A nanobody against a cupin domain, substitution by substitution

The target was a cupin domain-containing protein, annotated as an (S)-ureidoglycine aminohydrolase.

Target sequence: MSDRLIRFDKAAMEPETGAPDKAKVRSGRPTQKTWNFEDDGNGLFAGIWESSAGEWDVEYTEWEFFHILEGVSVLTEEGGEPVKLTAGDSFVIRPGFKGRWRVVEPTKKHYVVKV

The starting binder was a nanobody of 125 residues: QVQLVETGGGLVQAGGSLRLSCAASGRTIKTYIVAWFRQAPGTEREFVALINMLGDTNYADSVKGRFVISRDNDKNMAYLQMNSLKSEDTAIYYCGAIFDFATTPTLSDDQISYWGQGTQVTVSS

This is the structural model for those sequences.
């Protein structure tokens, strides 16, 4: 594997563990793991994210593409309708999105983020 | 998983300068937001400055124009250059880090995932 082709191999990396800001958590005790495999030094990131069940407020300053690998989540923008997220779904979130992420069944996704 | 160690504190006269260093180990912090906080006796720990993964910086109003935060990702280091020091700057200074893609002008104490042990800065009149 060259420096120009990167495999997303979770076993080769210790994940970053974390949780949403406590002030933004609405229910549950969600905990999260992130394996960040791409960092171009200019705000482009890509990797794998997982979260246990819970609900928290989100406010995006970044652009994100994500693809759901497994689990069930619901994403609701302020003033908008809930959107169910299940395996095989793909979305783009653009900067300025403000809403809630609710993890119903532990959810895993691939992401690409541009800051 | 990330260990942070601050150095460079000490006693300095008002108007003087001091440079703090924050050495990270365990894993690279290049994708992390790095921040400095400080705590004077009898007060809560307060935000001083941050530098995000793109190198963007932000400062508390009380230090703007006097303090400069920087990072050297090749050395896994962050720095706080403190100029025109005042007695009010006397505090224990802490380096903190958080992994977050959001760009934010400030951070609260409870958002920080990793803390250093702190280094004392004392500014005499």
């Amino acid at each position: 594997m060259s420096d120009r082709l990167i495999r997303f191999d979770k076993a080769a990396m210790e994940p970053e563990t974390g949780a949403p800001d406590k002030a933004k958590v609405r229910s549950g005790r969600p905990t999260q793991k992130t394996w960040n495999f791409e960092d171009d030094g200019n705000g482009l990131f890509a990797g794998i994210w997982e979260s246990s069940a819970g609900e928290w407020d989100v406010e995006y300053t970044e652009w994100e593409f994500f693809h759901i690998l497994e689990g069930v989540s619901v994403l609701t923008e302020e003033g908008g309708e809930p959107v169910k997220l299940t395996a095989g779904d793909s979305f783009v979130i653009r900067p300025g999105f403000k809403g809630r992420w609710r993890v119903v069944e532990p959810t895993k996704k691939h992401y690409v983020v541009k800051v | 998983q990330v260990q942070l160690v601050e150095t460079g504190g000490g006693l300095v006269q008002a108007g003087g300068s001091l440079r703090l260093s924050c050495a990270a180990s365990g894993r690279t912090i290049k994708t992390y937001i790095v921040a400095w906080f400080r705590q004077a006796p009898g007060t809560e720990r307060e935000f001083v400055a941050l530098i995000n993964m793109l190198g963007d910086t932000n400062y508390a109003d009380s230090v703007k124009g006097r303090f400069v935060i920087s990072r050297d990702n090749d050395k896994n280091m962050a720095y706080l250059q403190m100029n025109s020091l005042k007695s009010e700057d006397t505090a224990i200074y802490y380096c903190g880090a958080i992994f977050d893609f959001a760009t934010t002008p400030t951070l609260s104490d409870d958002q920080i995932s990793y803390w250093g042990q702190g280094t004392q800065v004392t500014v005499s009149s």

The site combined strands and loops, with acidic residues such as E16, D39 and E62 alongside the hydrophobic F45, Y111 and V113. Numbering runs sequentially along each chain, and a "position" always belongs to the binder. Every structure and binding change here was computed, and none was measured. Each variant was compared with the template, the best design up to that point.

We begin with three substitutions: K to L at position 30 in CDR1, L to V at 54 in CDR2, and F to Y at 101 in CDR3. On the target, the lysine had grazed D39, the leucine had met N42 and V115, and the phenylalanine had rested on F45, Y111 and V113. Predicted affinity decreased sharply, and no reliable pose emerged. A hydroxyl may suit that hydrophobic patch poorly, but the three effects could not be separated.

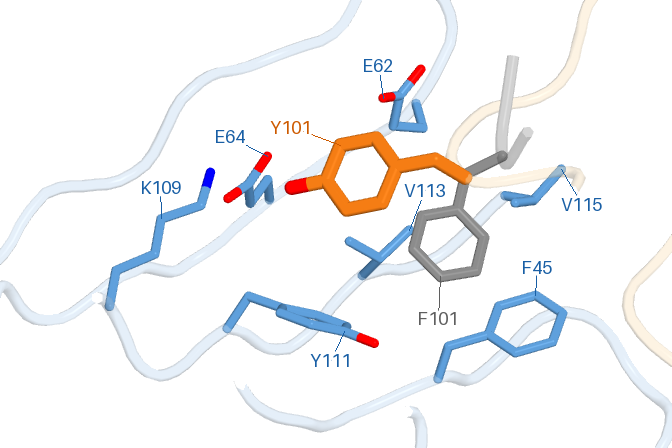
F to Y at position 101, overlaid on the template's pose near target F45, Y111 and V113, with the old side chain gray, the new one orange and target residues blue. In every panel, a dashed line is a polar contact in that particular model; only those that persist from model to model count as bonds in the text.

Next came Y to M at position 114 in CDR3, where the tyrosine lay against target E16 and hydrogen-bonded to it. This variant was inferior by the score. Methionine kept no stable contact, probably because it lacks both the ring and the hydroxyl.

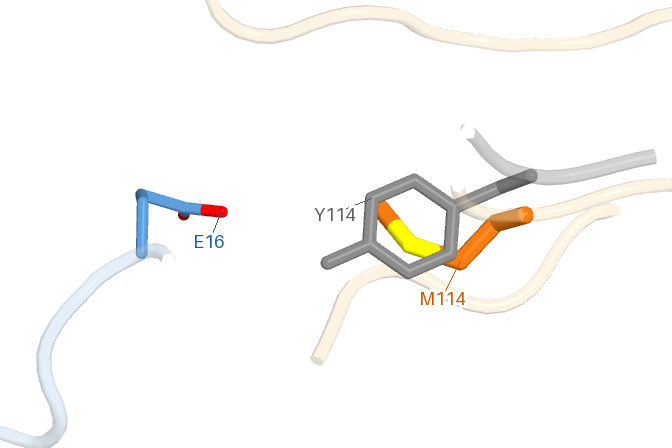
Y to M at position 114, beside target E16.

The same tyrosine, partner of target E16, was changed again, Y to G at position 114. Predicted affinity decreased greatly. The contact vanished and the pose moved, suggesting that even methionine's bulk had offered some support that glycine could not.

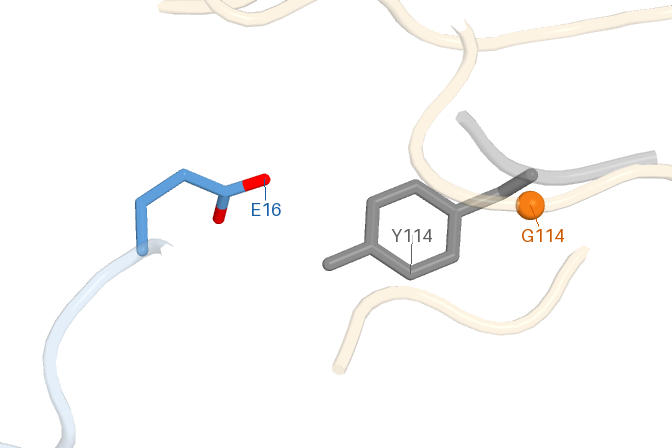
Y to G at position 114, beside target E16.

F to L at position 99 in CDR3 replaced a ring that lay on target E16, T34 and N36. The result was far inferior by the score, without a dependable pose. Leucine plausibly covered less surface and offered these polar neighbors nothing in return.

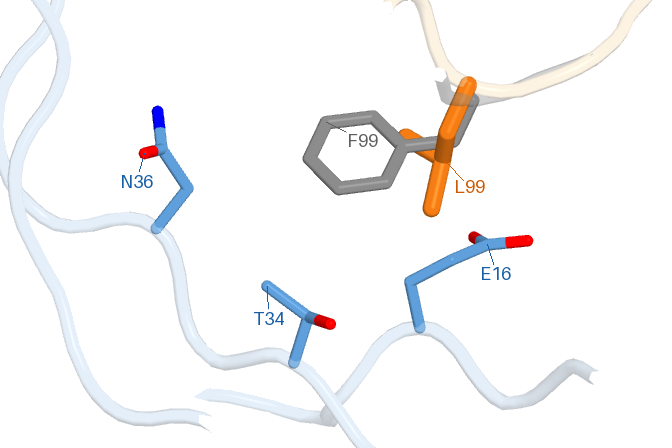
F to L at position 99, overlaid on the template's pose near target E16, T34 and N36.

Then F to R at position 101 put a charge where the ring had met target F45, Y111 and V113. Predicted affinity showed a large decrease, and the complex could not be modelled with confidence. Burying a charge against hydrophobic side chains was the likely cost.

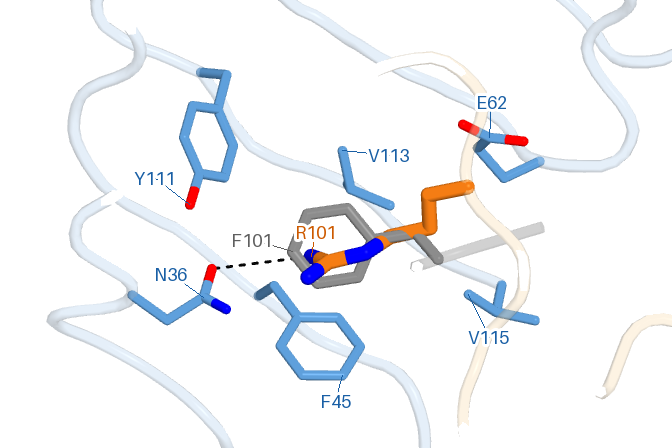
F to R at position 101, with target F45, Y111 and V113 among the surrounding residues.

Another variant made the substitution F to R at position 99, the ring on target E16, T34 and N36. Predicted affinity increased, and this became the template. Arginine formed salt bridges to E16 and D39 while leaning on N36 and F45. The pose shifted: binder T31 gained a hydrogen bond to target D39, while binder R27 lost one to the backbone of target E14. Unlike position 101, this spot lay within reach of two acids that a long, positive side chain could join, which probably explains the gain.

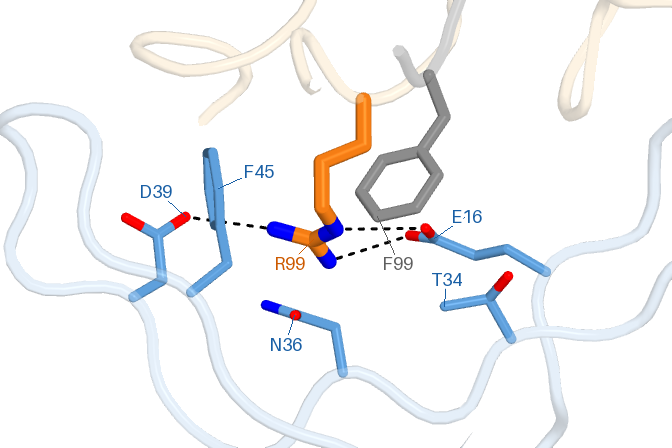
F to R at position 99, among target E16, T34, N36, D39 and F45.

On that template came I to T at position 33 in CDR1, M to L at 53 in CDR2, and D to S at 100 in CDR3. The isoleucine had no lasting target contact, the methionine touched N42 and G43, and the aspartate brushed F45 and V115. The combination was superior by the score, and all three were carried forward. Leucine now rested on target F45, while the threonine and serine made little or no contact. Elsewhere, binder T103 gained a hydrogen bond to target T61, and binder S108 met target D21. Shedding a negative charge near an acidic site may have helped, though no substitution was tested alone.

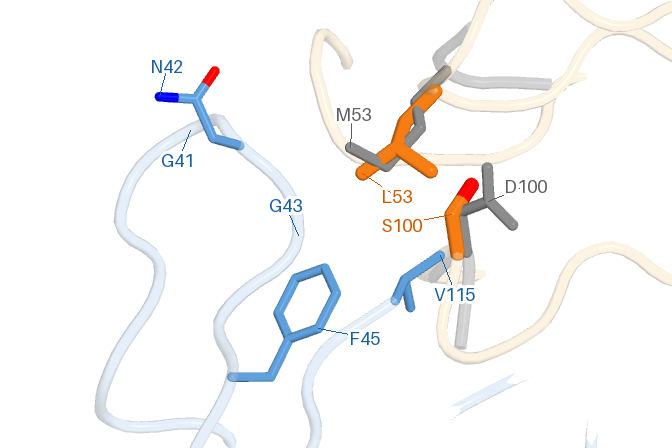
M to L at position 53 and D to S at 100, near target G41, N42, G43, F45 and V115.

The following variant combined R to F at position 99, S to Y at 100, and D to G at 110, all in CDR3. The arginine had bridged target E16 and D39, the serine had skimmed F45 and V115, and the aspartate's backbone had bonded to that of A19. Predicted affinity decreased steeply, with no trustworthy pose. Lost salt bridges, crowding by tyrosine and a looser backbone could each have contributed.

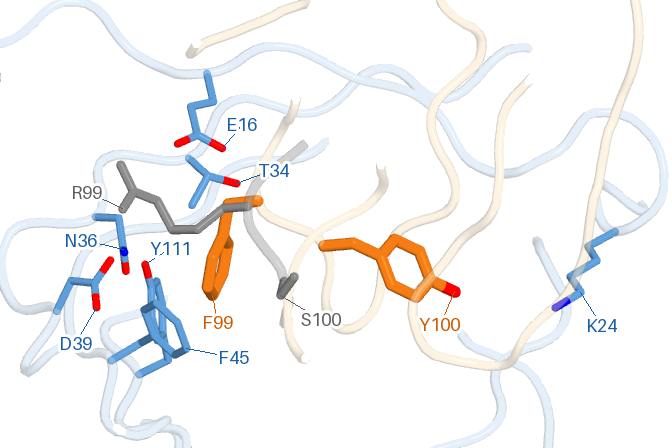
R to F at position 99 and S to Y at 100, with target E16, D39 and F45 among the residues drawn.

T to S at position 31 in CDR1 removed one methyl group from a residue that hydrogen-bonded to target D39 and nestled against D39, G41 and F45. By the score, it was inferior. Serine kept the hydrogen bond and the F45 contact but lost the other packing, so the methyl apparently filled useful space.

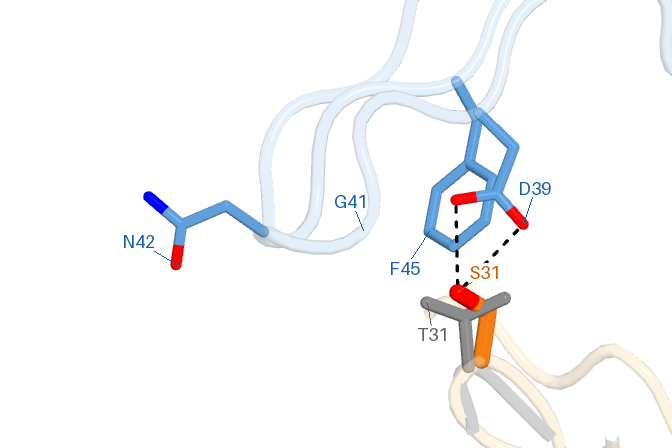
T to S at position 31, near target D39, G41, N42 and F45.

We turn to V to L at position 34 in CDR1, L to M at 53, and I to V at 112 in CDR3. The valine had no regular target contact, the leucine sat on F45, and the isoleucine just reached T17. Conservative as they looked, together they were much inferior by the score and gave no credible pose. The contacts did not reveal which was responsible.

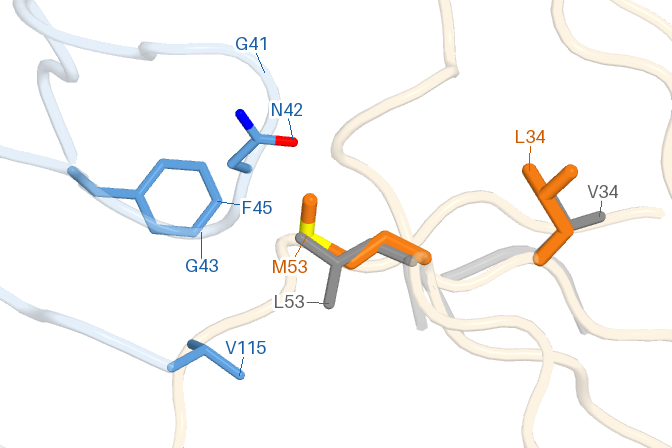
L to M at position 53 and V to L at 34, overlaid on the template's pose near target N42, F45 and V115.

T to L at position 104 altered a CDR3 residue with no persistent target contact. There was a large decrease in predicted affinity. Leucine made no steady contact either, but binder F101 left target T34 and met E62, and binder L54 touched target V115. The effect may have passed through the shape of the loop.

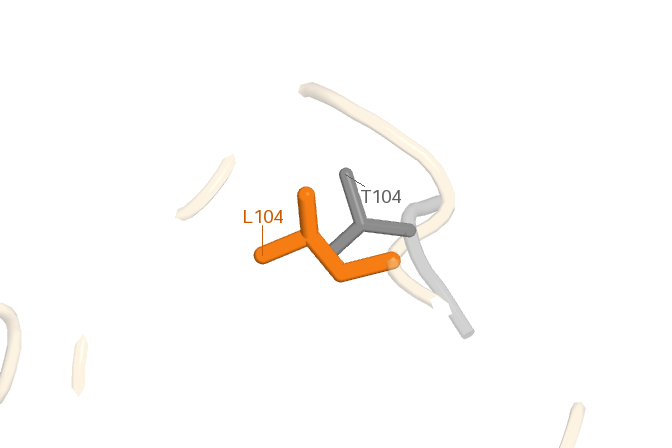
T to L at position 104, with no target residue close enough to draw.

S to T at position 100 added a methyl where serine lightly touched target F45 and V115. This variant proved far inferior by the score. Those light contacts faded, and binder F101 again traded target T34 for E62. Branching next to the backbone perhaps disturbed the loop.

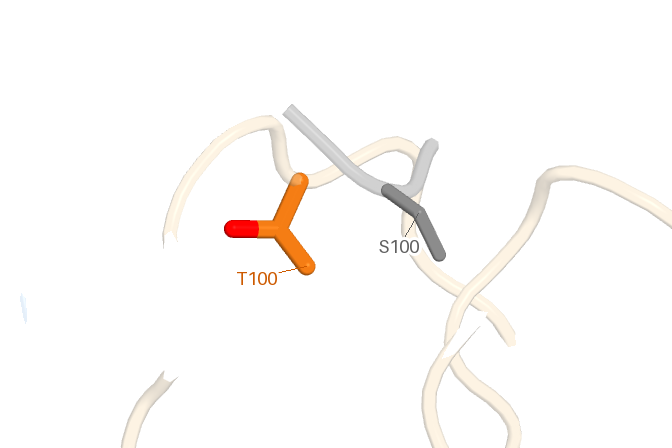
S to T at position 100, with no target residue close enough to draw.

A to S at position 102 in CDR3 added a hydroxyl where alanine grazed target T61, E62 and V115. Predicted affinity decreased markedly. Serine only brushed E59, T61 and E62, and binder F101 made the same trade. A hydroxyl left without a hydrogen bond to the target may have been costly.

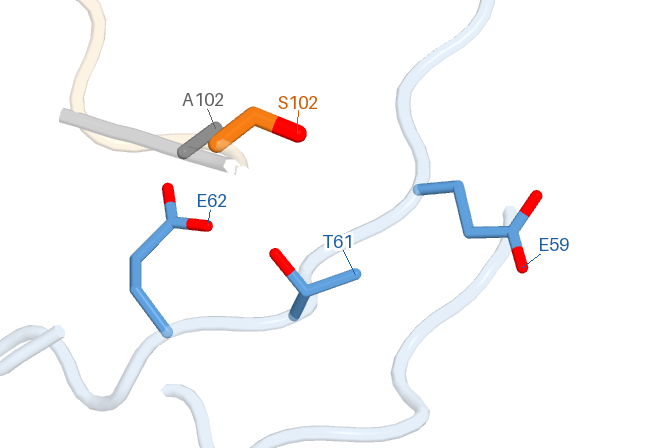
A to S at position 102, near target E59, T61 and E62.

A to S at position 102 then appeared with V to I at 34 and I to Y at 112. The alanine had been at the edge of target T61, E62 and V115, the valine had no steady contact, and the isoleucine had skimmed T17. This variant was superior by the score and became the template. Serine now hydrogen-bonded to T61 and E62, although binder L53 left target F45. Neither companion gained a contact, so one or both may have helped indirectly, seating the loop where the hydroxyl could find partners.

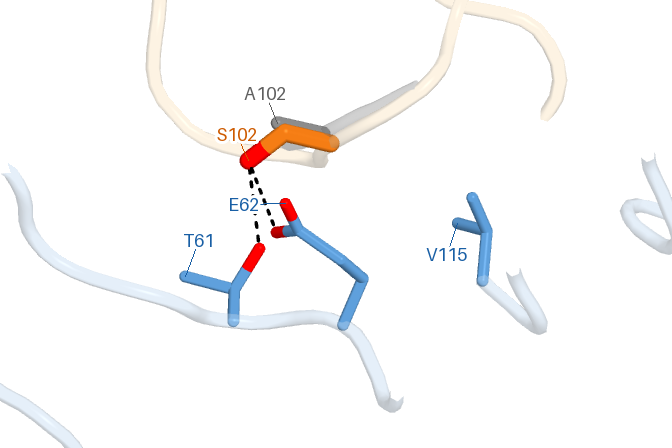
A to S at position 102, near target T61, E62 and V115.

Further along CDR3 came S to R at position 108, S to T at 113, and Y to L at 114. The original residues had, respectively, touched target D21, bonded to the backbone of T17, and bonded to E16. Predicted affinity decreased heavily, and the pose was uncertain. Losing the tyrosine fitted the earlier results at 114, but the other two could have contributed.

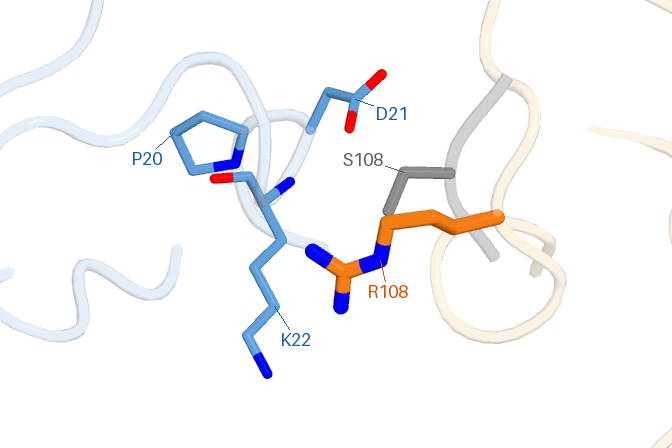
S to R at position 108, near target P20, D21 and K22.

D to N at position 110 neutralized a residue whose backbone bonded to that of target A19. Predicted affinity was essentially unchanged, and the template stayed. Asparagine instead bonded to the backbones of P20 and K22, and binder S108 bonded to target D21. One set of polar contacts seemingly replaced another of similar worth.

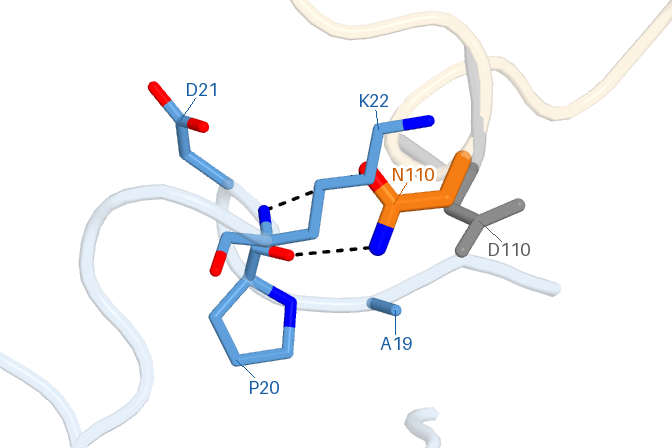
D to N at position 110, near target A19, P20, D21 and K22.

The best design therefore carried T33, I34, L53, R99, S100, S102 and Y112. It was far superior to the start by the score, with a confidently predicted interface.

Final sequence: QVQLVETGGGLVQAGGSLRLSCAASGRTIKTYTIAWFRQAPGTEREFVALINLLGDTNYADSVKGRFVISRDNDKNMAYLQMNSLKSEDTAIYYCGAIRSFSTTPTLSDDQYSYWGQGTQVTVSS

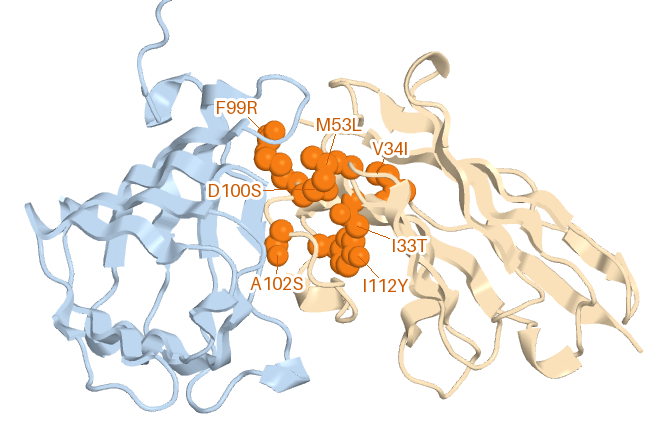
The final complex, with the target pale blue, the binder pale orange and side chains that differ from the start as orange spheres.

So what did this target want? The predictions favored partners for its acids: arginine at position 99 between E16 and D39, tyrosine at 114 on E16 alongside binder R27 and Y32, and threonine at 31 on D39. They favored phenylalanine at 101 on the hydrophobic patch of F45, Y111 and V113. Small hydroxyl-bearing residues at 102 and 103 bonded to the target's T61 and E62 loop, though serine at 102 was favored only together with the substitutions at 34 and 112. The predictions argued against charge at 101, leucine at 99, losing the tyrosine at 114, and added bulk at 100 or 104, where residues that hardly met the target still seemed to shape the loop that did.